Researcher: The nanobody covers a patch of strands and neighbouring loops on a bacterial FlgD/Vpr Ig-like domain-containing protein.

The target sequence is: MLTIDEDVLPEDFALHQNYPNPFNPTTQIQYDLPEDQFVNIVIYDVMGRNIRNLMNVNQTAGYHVIRWDARNDMGEGVAAGMYIYTIQAGEFNASKKMVLLK

The starting nanobody is: EVQLVESGGGVVQPGGSLRLSCAASGFTISDKIMYWYRQAAGIERELIAAISLGGNTSYVDSVKGRFTISRDNSENTMYLQMNSLRAEDTGLYYCATDNDKSIFPDDDYWGQGTLVTVSS

The two are predicted to dock like this:
């Protein structure tokens, strides 16, 4: 039997808490795709303003990691504070908050 | 019921020190990220320091090296040691922690605030 745990796909969609949290200025966001999906990941501030469009592409099933460097879509560093990261992958939607301290 | 109660604010001269306390009840402080915010008159609250579940501390640049966040798990209390205080540090200081049921900061748990005045 040739079964290795690294080849096992996630059983469910998931969005994980970023690490490190708080972060300065780089953090990782992990998410799980049990099947291939078009994935949209966006960072908002607490006012609901769009800060950064991190991901907007098709991705294969698996365990995924993306980094955020605390920069907006114009490449400018953002202020310290709380931010919200969201994922949409098919019908799966989730949001979590993260804390930037510089 | 989660409650946070700040204390230790007061009037101090520039260069002085104060130690703020945040007594927590209704949860164990080592189970949640804990924050200090400050609010100067006419300005929105500013996150200034945080302590993670694992005890790692983080600070904004304006207080780094002058303020130290810590906690005493046996007293279920978080502290903010403020040294080398400046007039710009004047404001209301709040402790806070996340509400797992909401991503909105207004729904988080907040203390009442303790006033720090730095005046010559």
């Amino acid at each position: 039997m040739l079964t290795i745990d690294e080849d096992v796909l996630p059983e469910d969609f998931a969005l994980h808490q970023n690490y490190p949290n708080p972060f300065n200025p780089t953090t990782q966001i992990q998410y799980d795709l049990p099947e291939d999906q078009f994935v949209n990941i966006v960072i908002y501030d607490v006012m609901g303003r769009n800060i950064r469009n991190l991901m907007n592409v098709n991705q294969t099933a698996g365990y995924h990691v993306i980094r955020w460097d605390a920069r907006n879509d114009m490449g400018e560093g953002v202020a310290a504070g709380m931010y919200i990261y969201t994922i949409q992958a098919g019908e799966f939607n989730a949001s979590k908050k993260m804390v930037l301290l510089k | 019921e989660v409650q946070l109660v700040e204390s230790g604010g007061g009037v101090v001269q520039p260069g002085g020190s104060l130690r703020l306390s945040c007594a927590a009840s209704g949860f164990t402080i080592s189970d949640k990220i804990m924050y200090w915010y400050r609010q100067a008159a006419g300005i929105e609250r500013e996150l200034i320091a945080a302590i993670s579940l694992g005890g790692n501390t983080s600070y904004v640049d304006s207080v780094k090296g002058r303020f130290t966040i810590s906690r005493d798990n046996s007293e279920n209390t978080m502290y903010l040691q403020m040294n080398s205080l400046r007039a710009e540090d004047t404001g209301l200081y709040y402790c806070a922690t996340d509400n797992d049921k909401s991503i909105f900061p207004d729904d988080d748990y907040w203390g009442q605030g303790t006033l720090v005045t730095v005046s010559s």

How do they meet?

Modeller: All structures and effects on binding here are computed, not measured. Numbering is sequential along each chain, not an antibody scheme. The binder's Tyr35 lies against target Met82 and Val99, and its Ile103 against target Ile84, Ser95 and Lys96. Its Asp98 and Asp108 form salt bridges with target Lys97. Each step edits the parent, the best design so far.

Researcher: What does I33M do in CDR1?

Modeller: It is predicted to be tolerated, without gain, so the parent stays. Branched isoleucine and flexible methionine both rest against target Pro22, suggesting that either hydrophobic shape serves.

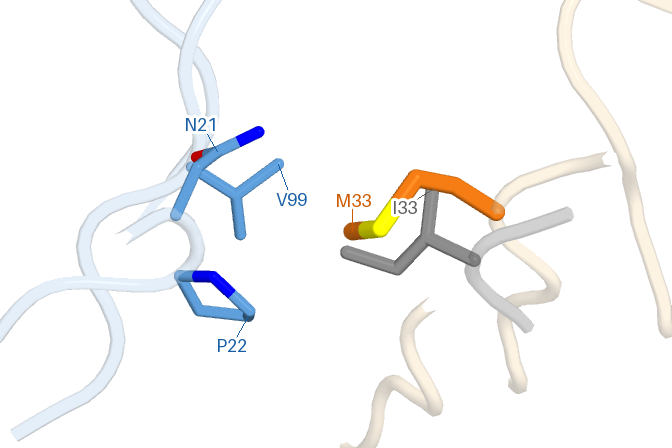
I33M near target Asn21, Pro22 and Val99, with the old side chain gray, the new one orange and target residues blue. Here and below, any dashes link polar atoms that lie close in one sampled model; the text goes by what most predictions agree on, which may be fewer bonds.

Researcher: And F104Y, in CDR3?

Modeller: Predicted binding is about the same, and Phe104 stays. Neither ring holds a consistent contact with the target, so the added hydroxyl appears to have little to offer.

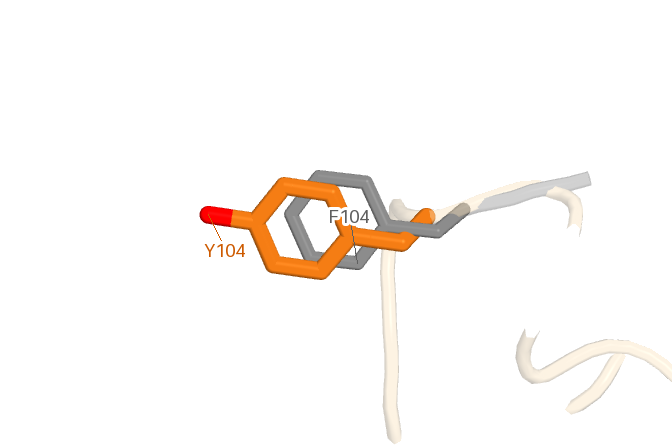
F104Y, with no target residue close enough to draw.

Researcher: What about D108G, further along that loop?

Modeller: It gives a poorer predicted binder and is dropped. Glycine removes the carboxylate that pairs with target Lys97 and may loosen the loop. The variant cannot be placed reliably on the target, so both explanations are inferences.

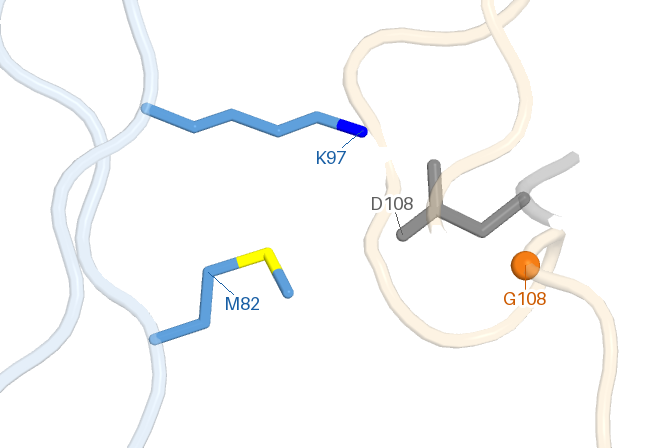
D108G beside target Met82 and Lys97.

Researcher: How does S52Y fare in CDR2?

Modeller: It is predicted to impair binding, so Ser52 stays. The small serine only grazes target Asn21 and Pro22. Tyrosine may crowd that loop, though its own bound arrangement is uncertain.

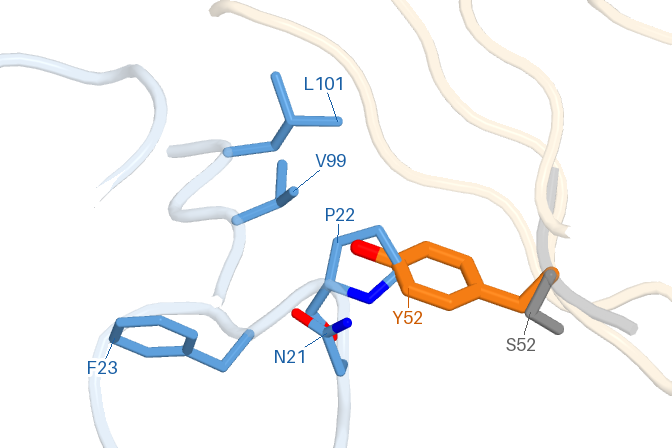
S52Y laid onto the parent's pose, with target Asn21, Pro22, Phe23, Val99 and Leu101.

Researcher: What comes of I103V in CDR3?

Modeller: This is a better predicted binder and becomes the parent. Valine keeps isoleucine's contacts with target Ile84, Ser95 and Lys96. Still branched and hydrophobic but a carbon smaller, it may sit more comfortably against the strands, although the contacts alone do not explain the gain.

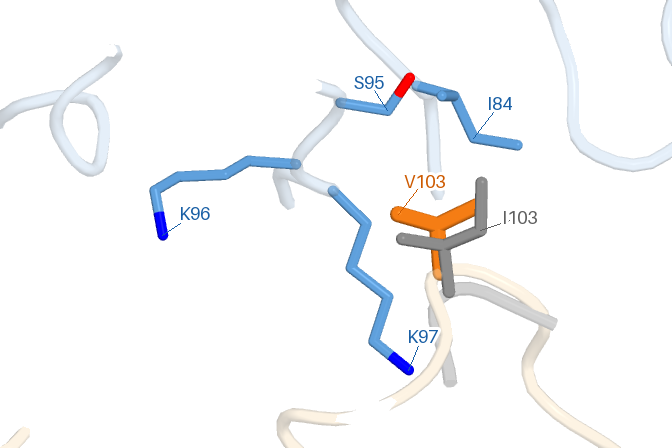
I103V with target Ile84, Ser95, Lys96 and Lys97.

Researcher: And F104Y on this parent?

Modeller: The edit is predicted to be neutral and is not kept. Phenylalanine now skims target Val46, Ile84 and Lys97, while tyrosine settles against Ile84. That closer contact brings no evident benefit.

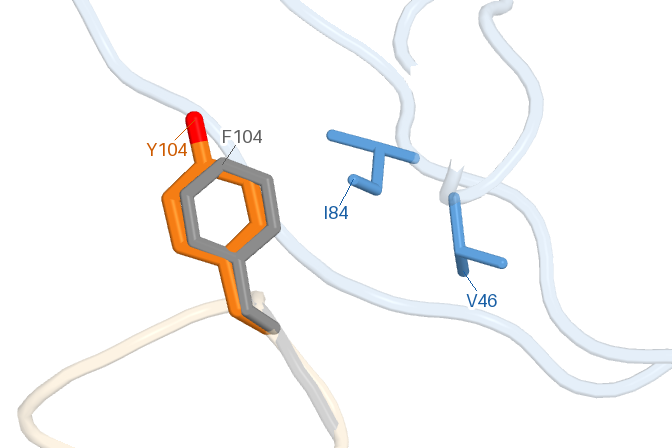
F104Y near target Val46 and Ile84.

Researcher: What does I33M do alongside Val103?

Modeller: Predicted binding hardly changes, and Ile33 remains. Isoleucine meets target Asn21 and Pro22, whereas methionine keeps only Pro22. Elsewhere, binder Leu47 gains contact with target Gly81, perhaps offsetting the loss.

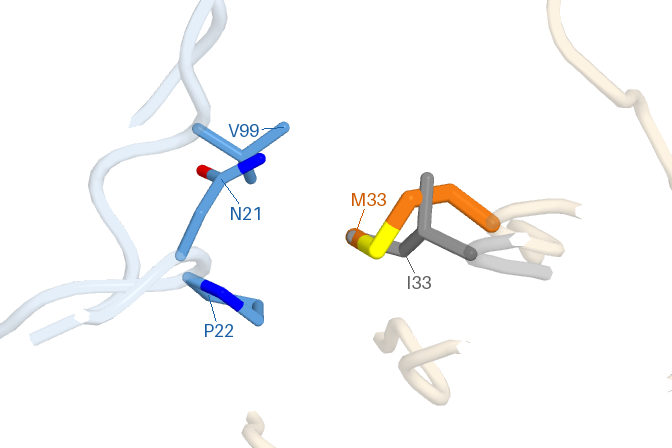
I33M with target Asn21, Pro22 and Val99.

Researcher: What about S52H?

Modeller: It is predicted to be very damaging and is discarded. Serine's light touch on target Asn21 and Pro22 gives way to a complex with no dependable arrangement. Histidine and tyrosine both bring rings, which suggests that space here is limited.

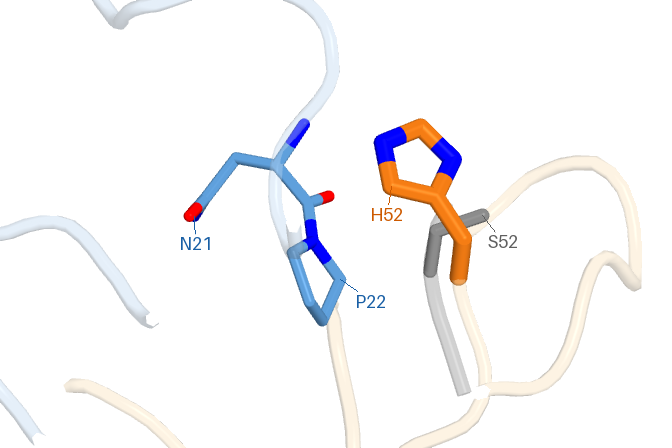
S52H beside target Asn21 and Pro22.

Researcher: How does S102V fare in CDR3?

Modeller: The variant is a poorer predicted binder, so Ser102 stays. Serine has no lasting target contact, and the variant's placement is uncertain, so contacts give no explanation. A branched, nonpolar side chain might disturb the loop's shape.

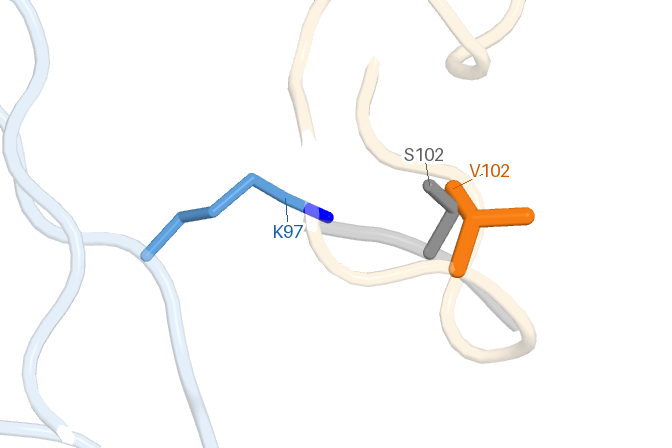
S102V near target Lys97.

Researcher: And T57A, in CDR2?

Modeller: It is predicted to be advantageous and joins I103V in the parent. Neither threonine nor the smaller alanine consistently reaches the target. Any benefit is presumably indirect, perhaps through the conformation of CDR2.

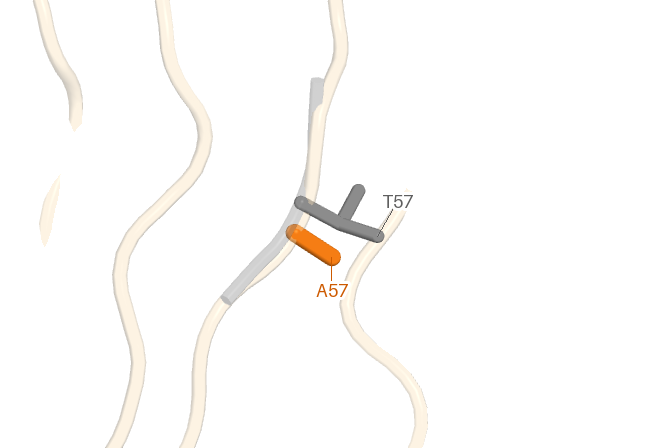
T57A, with no target residue near enough to show.

Researcher: What does D98E do in CDR3?

Modeller: It is predicted to impair binding severely, and Asp98 stays. Aspartate forms a salt bridge with target Lys97, while the glutamate variant finds no convincing placement. Glutamate keeps the charge but adds a methylene, so the pairing probably depends on reach and geometry too.

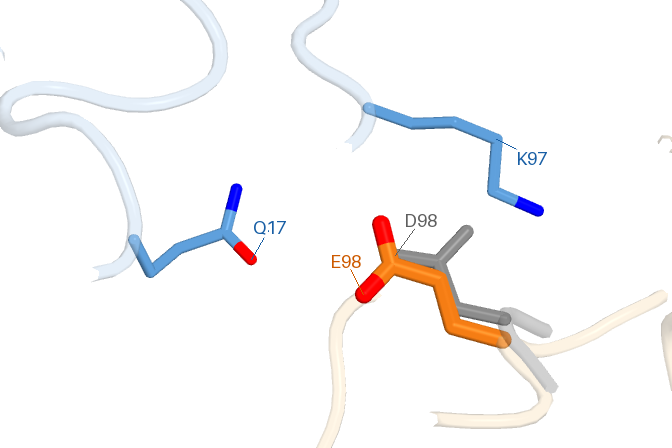
D98E with target Gln17 and Lys97.

Researcher: What about A50F, in CDR2?

Modeller: That makes a far poorer predicted binder and is not kept. Alanine just brushes target Pro22 and Leu101. The variant has no trustworthy bound structure, but a phenyl ring plausibly overfills the gap. A light contact need not mean spare room.

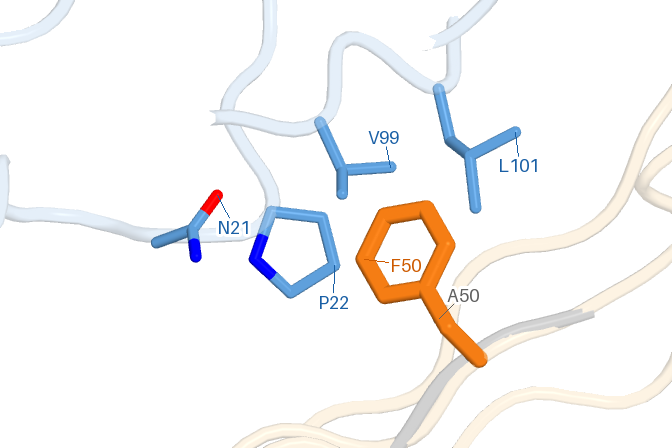
A50F laid onto the parent's pose, with target Asn21, Pro22, Val99 and Leu101.

Researcher: And D108N?

Modeller: It is predicted to be highly damaging, so Asp108 remains. Asparagine has nearly aspartate's shape but lacks the charge for a salt bridge with target Lys97, and the variant's position is unresolved. Together with the glycine step, this points to a need for negative charge.

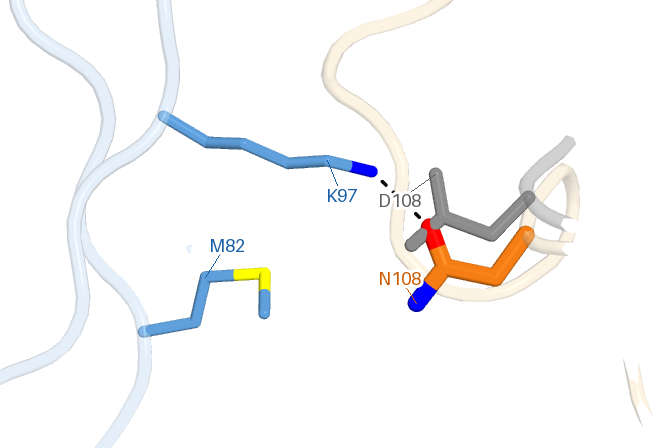
D108N beside target Met82 and Lys97.

Researcher: What comes of S58G in CDR2?

Modeller: It is predicted to improve binding and is carried forward. Serine rests against target Pro22 and Leu101, whereas glycine only skims these and Lys102. Binder Lys64 loses its hydrogen bond to the backbone of target Lys102, but that residue gains a backbone-to-backbone hydrogen bond with binder Tyr59 and a salt bridge with binder Asp61. Binder Pro105 also picks up target Met82. Removing the side chain may let the neighbouring backbone settle against the end of the target's strand.

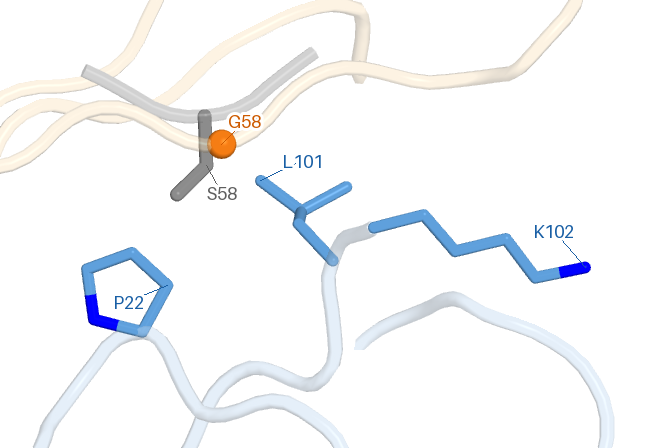
S58G with target Pro22, Leu101 and Lys102.

Researcher: How does Y35L fare in CDR1?

Modeller: It is a much poorer predicted binder, and the parent stands. Tyrosine spans target Met82 and Val99, while leucine reaches only Val99. Binder Ile33 gains contact with Val99, but binder Tyr59 and Asp61 lose their bonds to target Lys102, and binder Val103 loses target Lys96. The ring may help seat the whole interface.

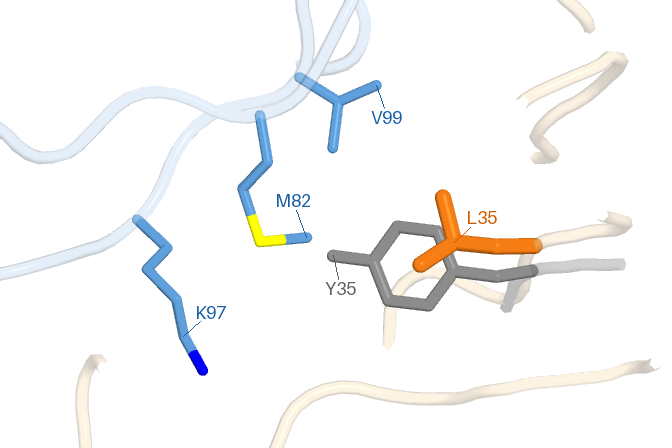
Y35L near target Met82, Lys97 and Val99.

Researcher: And Y35W?

Modeller: This is predicted to impair binding greatly, so Tyr35 stays. Tryptophan still covers target Met82 and Val99. Binder Ile33 and Ala50 gain contact with target Val99 and Pro22 respectively, and binder Lys64 regains its hydrogen bond. Yet the Tyr59 and Asp61 bonds to target Lys102 vanish again, and binder Pro105 leaves target Val46. Both smaller and larger replacements seem to shift how the nanobody sits.

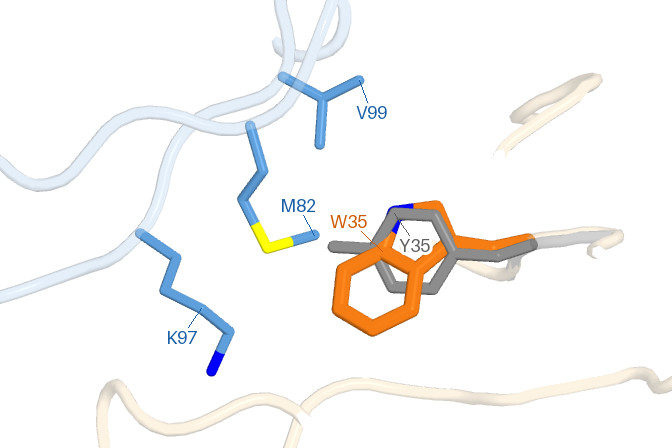
Y35W near target Met82, Lys97 and Val99.

Researcher: Which design is best overall?

Modeller: T57A+S58G+I103V is a far better predicted binder than the start, with moderate confidence in its modelled interface.

Its sequence is: EVQLVESGGGVVQPGGSLRLSCAASGFTISDKIMYWYRQAAGIERELIAAISLGGNAGYVDSVKGRFTISRDNSENTMYLQMNSLRAEDTGLYYCATDNDKSVFPDDDYWGQGTLVTVSS

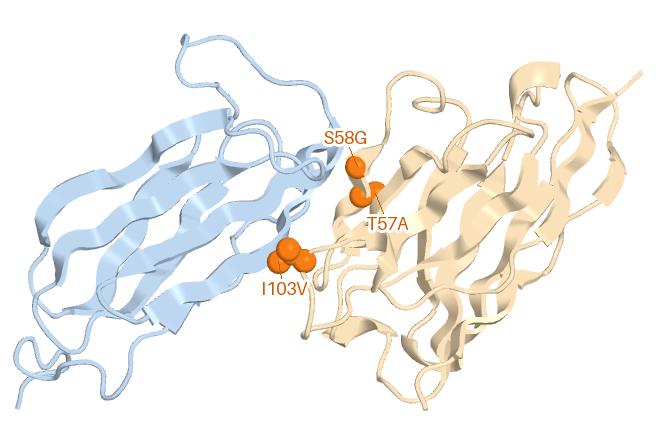
The final complex, with the target pale blue, the binder pale orange and T57A+S58G+I103V marked by orange spheres.

Researcher: So what does this target want from a binder?

Modeller: The predictions favor closely fitted hydrophobic packing, with acidic partners for target Lys97 and Lys102. On the binder, that means Tyr35 over target Met82 and Val99, Leu47 against target Met82 and Leu101, compact Val103 against target Ile84, Ser95 and Lys96, and Pro105 against target Val46 and Met82. Binder Asp98 and Asp108 pair with Lys97, while binder Asp61 and the Tyr59 backbone hold Lys102.

They also favor small CDR2 residues, including Ala57 and Gly58. Methionine at binder position 33 and tyrosine at 104 appear acceptable but add nothing. They argue against rings at 50 or 52, valine at 102, a longer acid at 98, loss of charge at 108, and resizing Tyr35.